Side-chain swaps in a minibinder against an archaeal chorismate mutase

The target is chorismate mutase from a Candidatus Bathyarchaeota archaeon, possibly a single domain of the protein. The site spans two helical stretches and the loop between them, and mixes nonpolar side chains with glutamines and asparagines.

Target sequence: MSEKTEIEEIRKQLEKVTLEIFNLCEKRLQLSKKIGELKANAGMPIENAQVEQSLKNKVLEKCRKQGLDENFSLNLLQLLLEESKRVQRDIIKSRR

Starting design, a 94-residue minibinder: DEERKERIARELEELLEAFKEKREAFEAEKDKLSEETQEFFKKNFAQNIGIIERALERAKRGELTAEDLEFILAYMRYDFEAMRELMRQNGLPS

Folding the sequences together gives this model.
């Protein structure tokens, strides 16, 4: 009875945290779209390797402090960066 | 307004010179870096300097709003700080 209740509560919390991650992904994408619009207006390039490398280094530092697996975290960051650049390319193409 | 555009253009010129100074610092010590890291810095300095030079040319031709220039300045300031941090992490004068 108490173990079964504990498992149900853990499952609820896991679902909640998972959905919060996706909410943050959506917010991040909204920011990426806003930056893409500004880049398009000002004629700025999408690619910014030095800013991406700087963010990568900050993520690695956070992993060391919090104990997150670095490979997992860098893969997640890569997915976020790729999706942001895809959206920004779409914005720039739509303004032609 | 034209005063605002002129102020931002002066700040971009100062930032351009700051980028060129960091490029010189990189060139002076680049031999201690891997070939891959040297190419990374070389490519990114060229891109950043080119962006600012092109922005200043477009501003002279009246092709940019004050809002565009403000965005470019803020964008390039952030890039400059990212460059300085990467230089520091690679043991270069930053």
């Amino acid at each position: 009875m108490s173990e079964k209740t504990e498992i149900e509560e853990i499952r609820k919390q896991l679902e909640k945290v998972t959905l919060e991650i996706f909410n943050l992904c959506e917010k991040r994408l909204q920011l990426s779209k806003k930056i893409g619009e500004l880049k398009a207006n000002a004629g700025m390039p999408i690619e910014n390797a030095q800013v991406e490398q700087s963010l990568k280094n900050k993520v690695l530092e956070k992993c060391r402090k919090q104990g997150l697996d670095e490979n997992f975290s860098l893969n997640l960051l890569q997915l976020l960066l790729e999706e942001s650049k895809r959206v920004q390319r779409d914005i720039i193409k739509s303004r032609r | 307004d034209e005063e605002r555009k002129e102020r931002i253009a002066r700040e971009l010129e100062e930032l351009l010179e700051a980028f060129k100074e960091k490029r010189e610092a990189f060139e002076a010590e680049k031999d201690k870096l891997s070939e891959e890291t040297q190419e990374f810095f070389k490519k990114n300095f060229a891109q950043n300097i080119g962006i600012i030079e092109r922005a200043l040319e477009r501003a002279k031709r009246g092709e940019l709003t004050a809002e565009d220039l403000e965005f470019i300045l803020a964008y390039m300031r952030y890039d400059f700080e990212a460059m300085r941090e990467l230089m520091r992490q690679n043991g270069l004068p930053s």

The binder engages through its second and third helices, covering target Leu38, Ala42 and Met44 at one end of the site and target Asn48 through Asn57 at the other. All structures and binding effects are model predictions, so experiments might show otherwise. Each variant is made from, and compared with, the working design, the best obtained up to that point.

1. Binder glutamine 47 to glutamate, with alanine 82 to isoleucine, is predicted to improve binding greatly. On helix 3, Ala82 touches only target Val51, whereas the larger Ile82 also reaches target Gln50 and Ser54. On helix 2, position 47 gives up a hydrogen bond to the target backbone. Fuller packing plausibly outweighs that loss, though neither swap is tested alone. Both enter the working design.

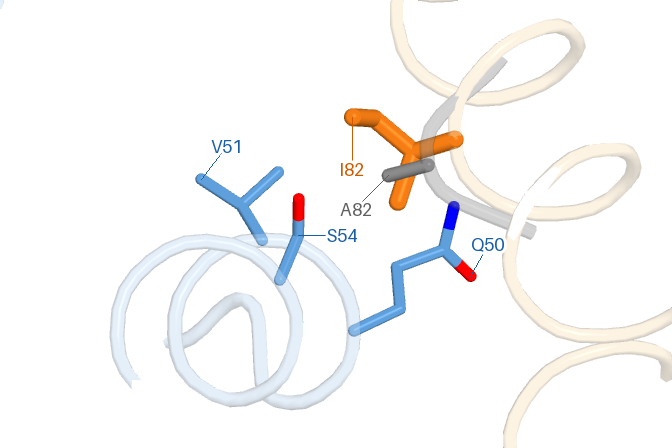
Binder alanine 82 (gray) to isoleucine (orange), with target Gln50, Val51 and Ser54 in blue. These views use one predicted model apiece and draw its polar contacts as dashes; only those that persist from model to model count as bonds in the text.

2. With binder asparagine 44 to aspartate, computed binding goes down. The helix 2 asparagine only grazes target Ala49 and Gln50, while aspartate rests against Gln50. Bringing a charge into the interface may cost more in lost hydration than the contact repays. Asparagine stays.

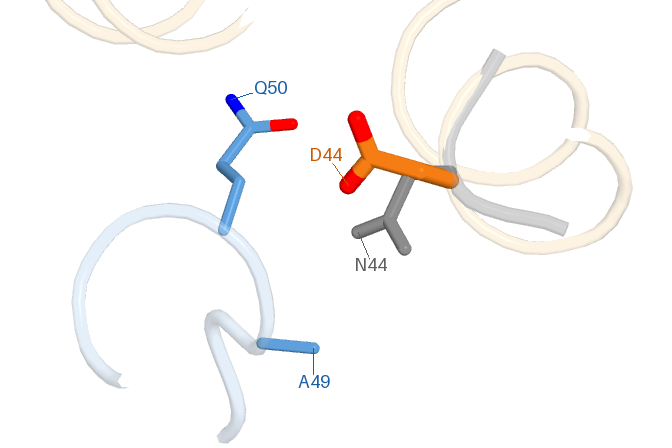
Binder asparagine 44 to aspartate, beside target Ala49 and Gln50.

3. Binder arginine 58 to tryptophan, with leucine 86 to lysine, comes out far behind in the prediction. In the working design, Arg58 hydrogen-bonds to the backbone of target Ala42, and Leu86 lies against target Gln50. The variant cannot be placed reliably on the target, so disruption of either contact is only a possible cause.

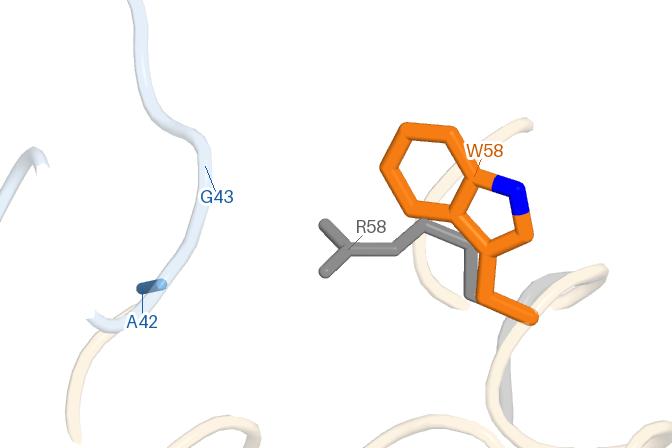
Binder arginine 58 to tryptophan, overlaid on the earlier pose near target Ala42 and Gly43.

4. Swapping binder phenylalanine 40 to glutamine and isoleucine 72 to aspartate sharply reduces predicted binding. Phe40 normally covers target Ala49, Gln50 and Gln53, while Ile72 meets target Ala42 and Met44. No dependable binding geometry emerges. Both swaps replace nonpolar packing surface with polar groups, and either could be responsible.

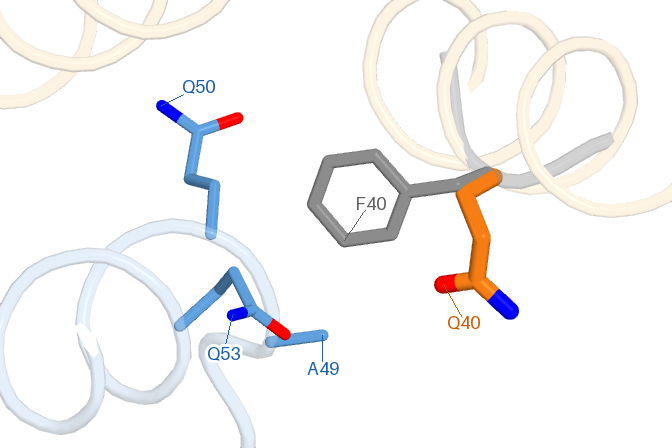
Binder phenylalanine 40 to glutamine, overlaid on the earlier pose with target Ala49, Gln50 and Gln53.

5. Binder phenylalanine 40 to histidine is predicted to impair binding. The smaller, more polar ring keeps none of phenylalanine's steady contacts with target Ala49, Gln50 and Gln53, and binder Ile82 loses touch with target Val51. Aromatic character alone appears insufficient here.

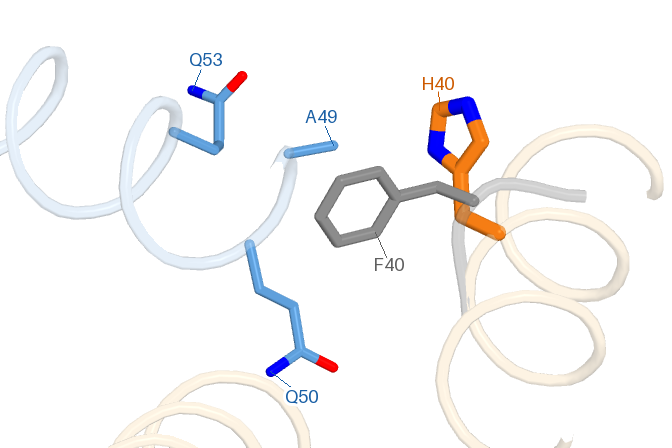
Binder phenylalanine 40 to histidine, with target Ala49, Gln50 and Gln53.

6. Computed binding goes down steeply with binder asparagine 44 to tyrosine. A glancing contact becomes direct packing against target Gln50, but the backbone hydrogen bond between binder Asp79 and that glutamine disappears, as does the contact of binder Ile82 with target Val51. The bulky ring may disturb how helix 3 sits.

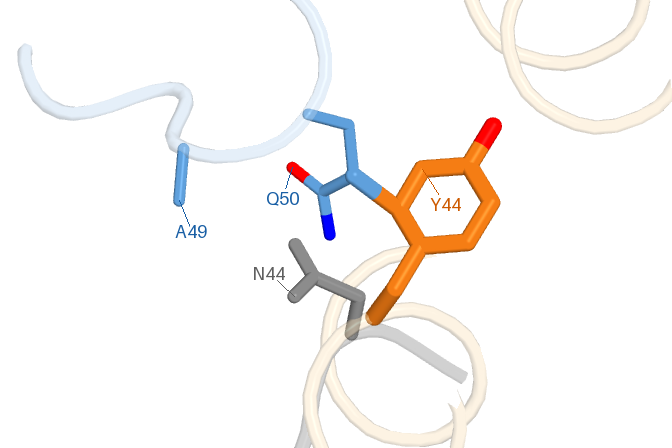
Binder asparagine 44 to tyrosine, beside target Ala49 and Gln50.

7. For binder phenylalanine 40 to glutamate, predicted binding is reduced. Glutamate makes no lasting contact where the ring covered target Ala49, Gln50 and Gln53. Together with the histidine result, this suggests that the position needs a broad nonpolar face, even opposite glutamines, whose methylene groups offer packing surface.

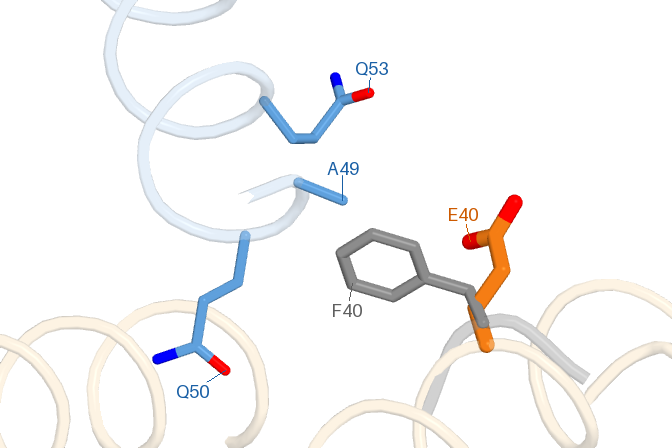
Binder phenylalanine 40 to glutamate, with target Ala49, Gln50 and Gln53.

8. This variant combines binder arginine 58 to asparagine, phenylalanine 71 to tyrosine, aspartate 79 to tyrosine and glutamine 89 to lysine, and comes out behind in the prediction. Tyr79 keeps a hydrogen bond to target Asn48 and extends onto target Met44 and Val51. However, positions 58 and 89 lose their hydrogen bonds to target Ala42 and Asn57, respectively, and ring 71 leaves target Ala42 and Met44. These losses may outweigh the added packing, but the swaps cannot be separated here.

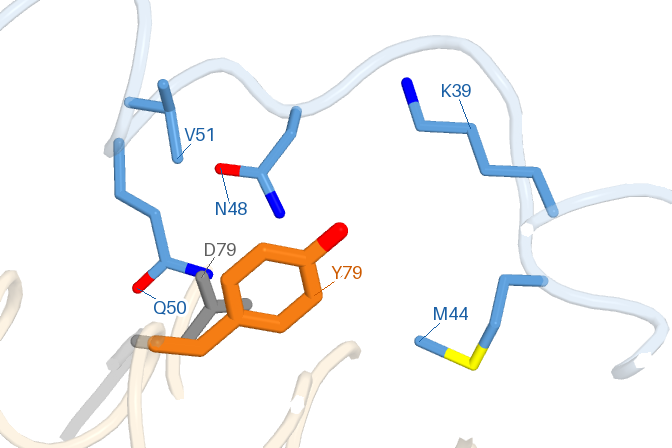
Binder aspartate 79 to tyrosine, among target Lys39, Met44, Asn48, Gln50 and Val51.

9. Taken alone, binder phenylalanine 71 to tyrosine reduces predicted binding. Both rings reach from helix 3 to target Leu38, Ala42 and Met44, so the contacts do not explain the difference. The added hydroxyl may be poorly accommodated on this nonpolar patch.

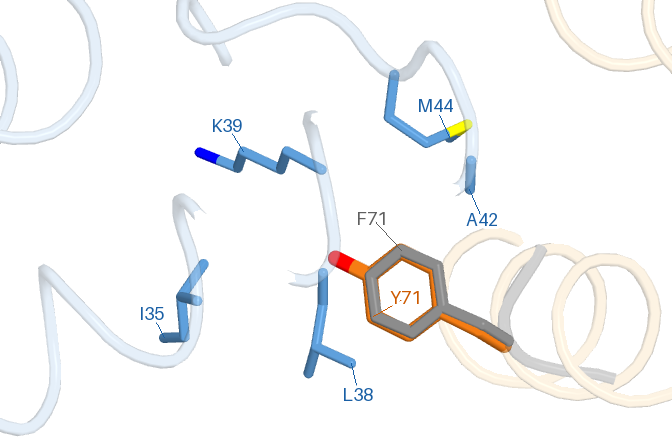
Binder phenylalanine 71 to tyrosine, with target Ile35, Leu38, Lys39, Ala42 and Met44.

10. Binder aspartate 68 to phenylalanine is predicted to impair binding severely. The helix 3 aspartate sits against target Ala42, whereas the ring meets target Asn41 instead. A large side chain may fit poorly at the end of this target helix, although the modest contact change hardly accounts for so large an effect.

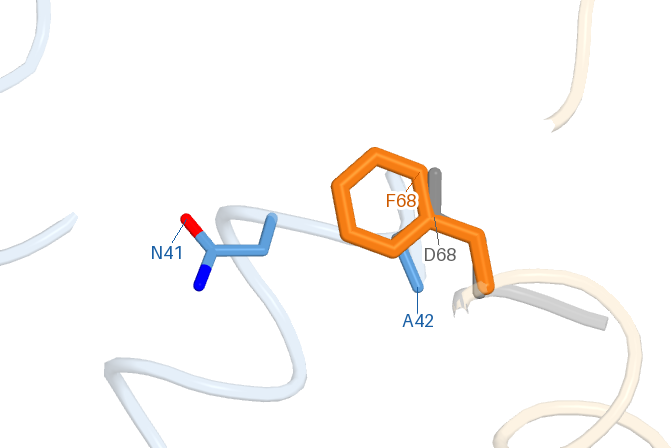
Binder aspartate 68 to phenylalanine, near target Asn41 and Ala42.

11. With binder phenylalanine 71 to tryptophan and leucine 86 to isoleucine, computed binding goes far down. Trp71 keeps the old contacts and adds target Lys39, and position 86 still meets target Gln50. Elsewhere, binder Tyr78 comes away from target Val51. The larger ring or the branching of isoleucine could be shifting helix 3.

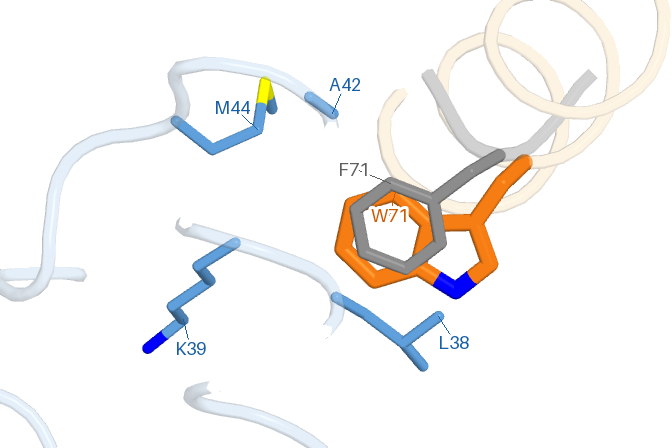
Binder phenylalanine 71 to tryptophan, with target Leu38, Lys39, Ala42 and Met44.

12. Binder phenylalanine 40 to asparagine, arginine 58 to alanine, phenylalanine 71 to leucine and isoleucine 72 to leucine together reduce predicted binding greatly. The resulting complex is too uncertain for its contacts to be read. Removing two interface rings and the side chain that bonds to target Ala42 probably weakens both ends of the interface.

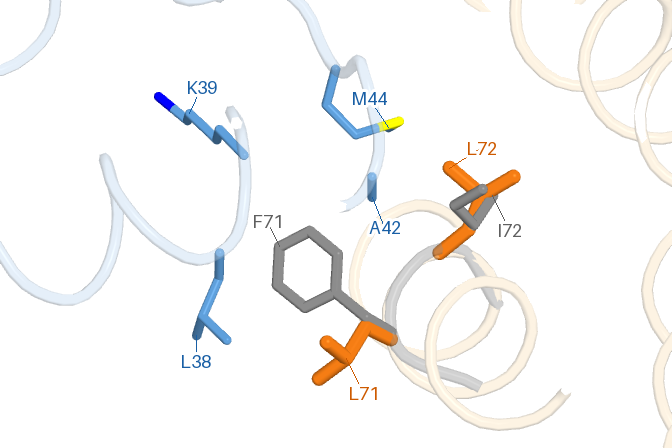
Binder phenylalanine 71 and isoleucine 72, each to leucine, overlaid on the earlier pose with target Leu38, Lys39, Ala42 and Met44.

13. Binder tyrosine 75 to glutamate comes out ahead in the prediction. This helix 3 position still rests on target Met44 but no longer hydrogen-bonds to target Asn48, so the contacts do not explain the gain. One possibility is longer-range attraction between the carboxylate and nearby target Lys39. Glu75 joins the working design.

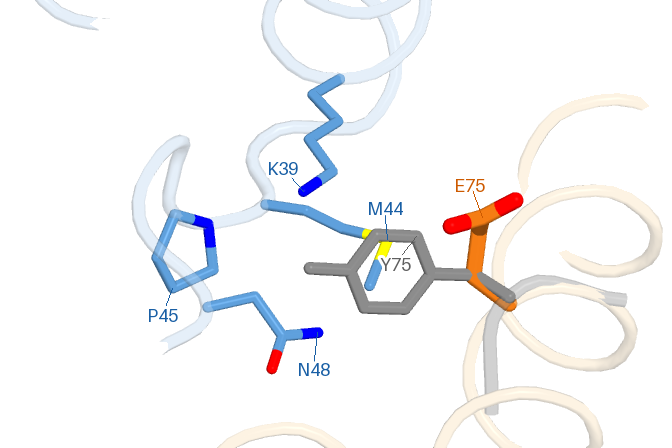
Binder tyrosine 75 to glutamate, with target Lys39, Met44, Pro45 and Asn48.

14. Swapping binder phenylalanine 40 to leucine, asparagine 48 to aspartate, arginine 58 to methionine and phenylalanine 71 to histidine sends computed binding sharply down. The swaps replace both packing phenylalanines, along with the hydrogen-bond partners of target Gln50 and Ala42. With no trustworthy placement of the variant, the share of each remains unknown.

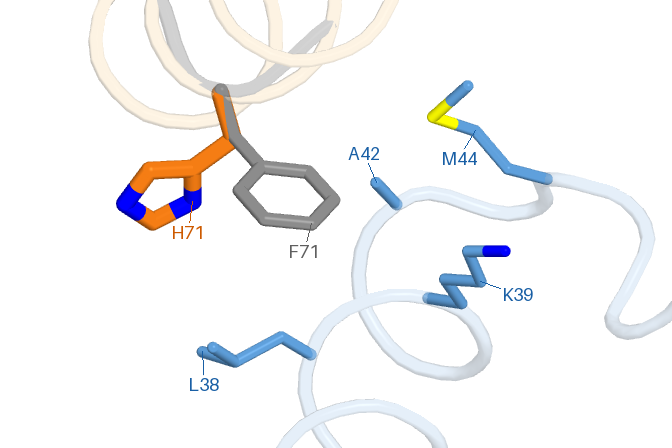
Binder phenylalanine 71 to histidine, overlaid on the earlier pose with target Leu38, Lys39, Ala42 and Met44.

15. Binder aspartate 68 to alanine, isoleucine 72 to tyrosine, glutamate 75 to lysine and isoleucine 82 to glycine are jointly predicted to impair binding severely. The binder's position is again unresolved. Glycine removes the side chain covering target Gln50, Val51 and Ser54 and may loosen the helix, tyrosine may crowd target Ala42 and Met44, and lysine may repel target Lys39.

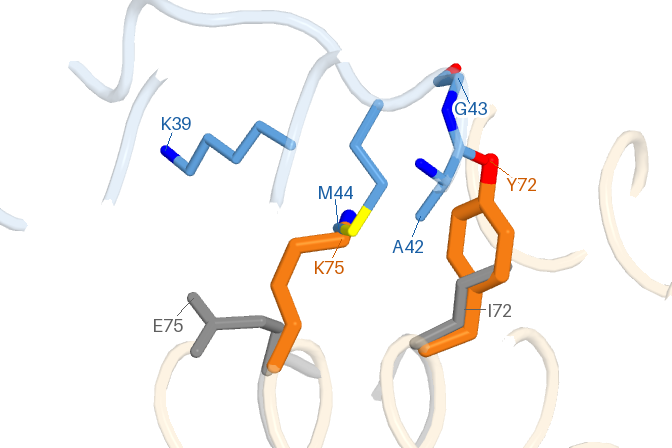
Binder glutamate 75 to lysine and isoleucine 72 to tyrosine, overlaid on the earlier pose with target Lys39, Ala42, Gly43 and Met44.

16. With binder leucine 33 to valine, aspartate 68 to alanine, aspartate 79 to asparagine and glutamine 89 to asparagine, predicted binding is improved. Ala68 settles against target Ala42, which the aspartate only brushes in the working design. Asn79 keeps the hydrogen bond to target Asn48 and trades a backbone hydrogen bond with target Gln50 for packing. Binder Glu85 gains a hydrogen bond to target Ser54, while the shorter Asn89 loses the one to target Asn57. Loop position 33 has no steady target contact in either form. Removing two interface charges may help, but no swap is isolated. All four are kept.

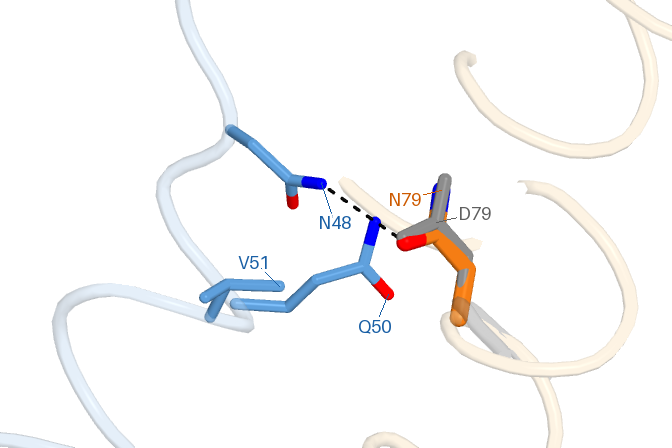
Binder aspartate 79 to asparagine, with target Asn48, Gln50 and Val51.

Variant 16 is the best design overall, carrying binder Val33, Glu47, Ala68, Glu75, Asn79, Ile82 and Asn89. Its predicted binding is greatly improved over the start, and its interface is modelled with confidence.

Final sequence: DEERKERIARELEELLEAFKEKREAFEAEKDKVSEETQEFFKKNFAENIGIIERALERAKRGELTAEALEFILAEMRYNFEIMRELMRNNGLPS

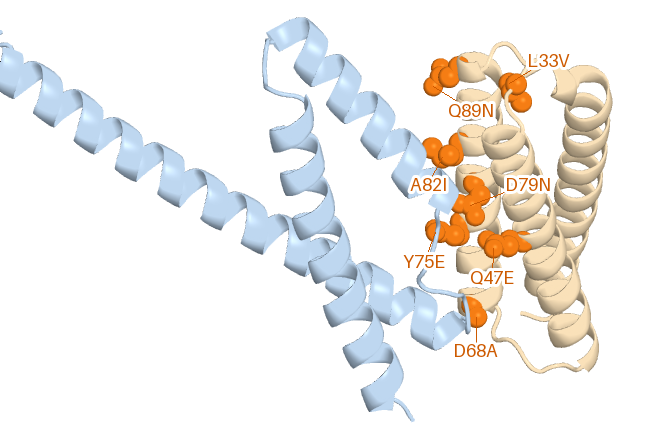
The final complex, with the target pale blue, the binder pale orange and side chains that differ from the start as orange spheres.

Against this target, the predictions favor nonpolar packing in three places: binder Phe71 and Ile72 on the target patch of Leu38, Ala42 and Met44; binder Phe40 over target Ala49, Gln50 and Gln53; and binder Tyr78, Ile82 and Leu86 along the target helix from Gln50 to Ser54. Single swaps support the two phenylalanines directly, whereas the case for Ile82 rests on combined swaps. Around this packing, the favored design has hydrogen bonds from binder Arg58 to the target Ala42 backbone, binder Asn48 to target Gln50, binder Asn79 to target Asn48, and binder Glu85 to target Ser54.

The predictions also prefer glutamate to tyrosine at binder position 75 and asparagine to aspartate or tyrosine at 44, and they accommodate a small residue at 68. They disfavor polar replacements for binder Phe40, a hydroxyl on ring 71 and a bulky ring at 68. Extra contact from a larger side chain is a poor guide, particularly when established contacts elsewhere are lost with it.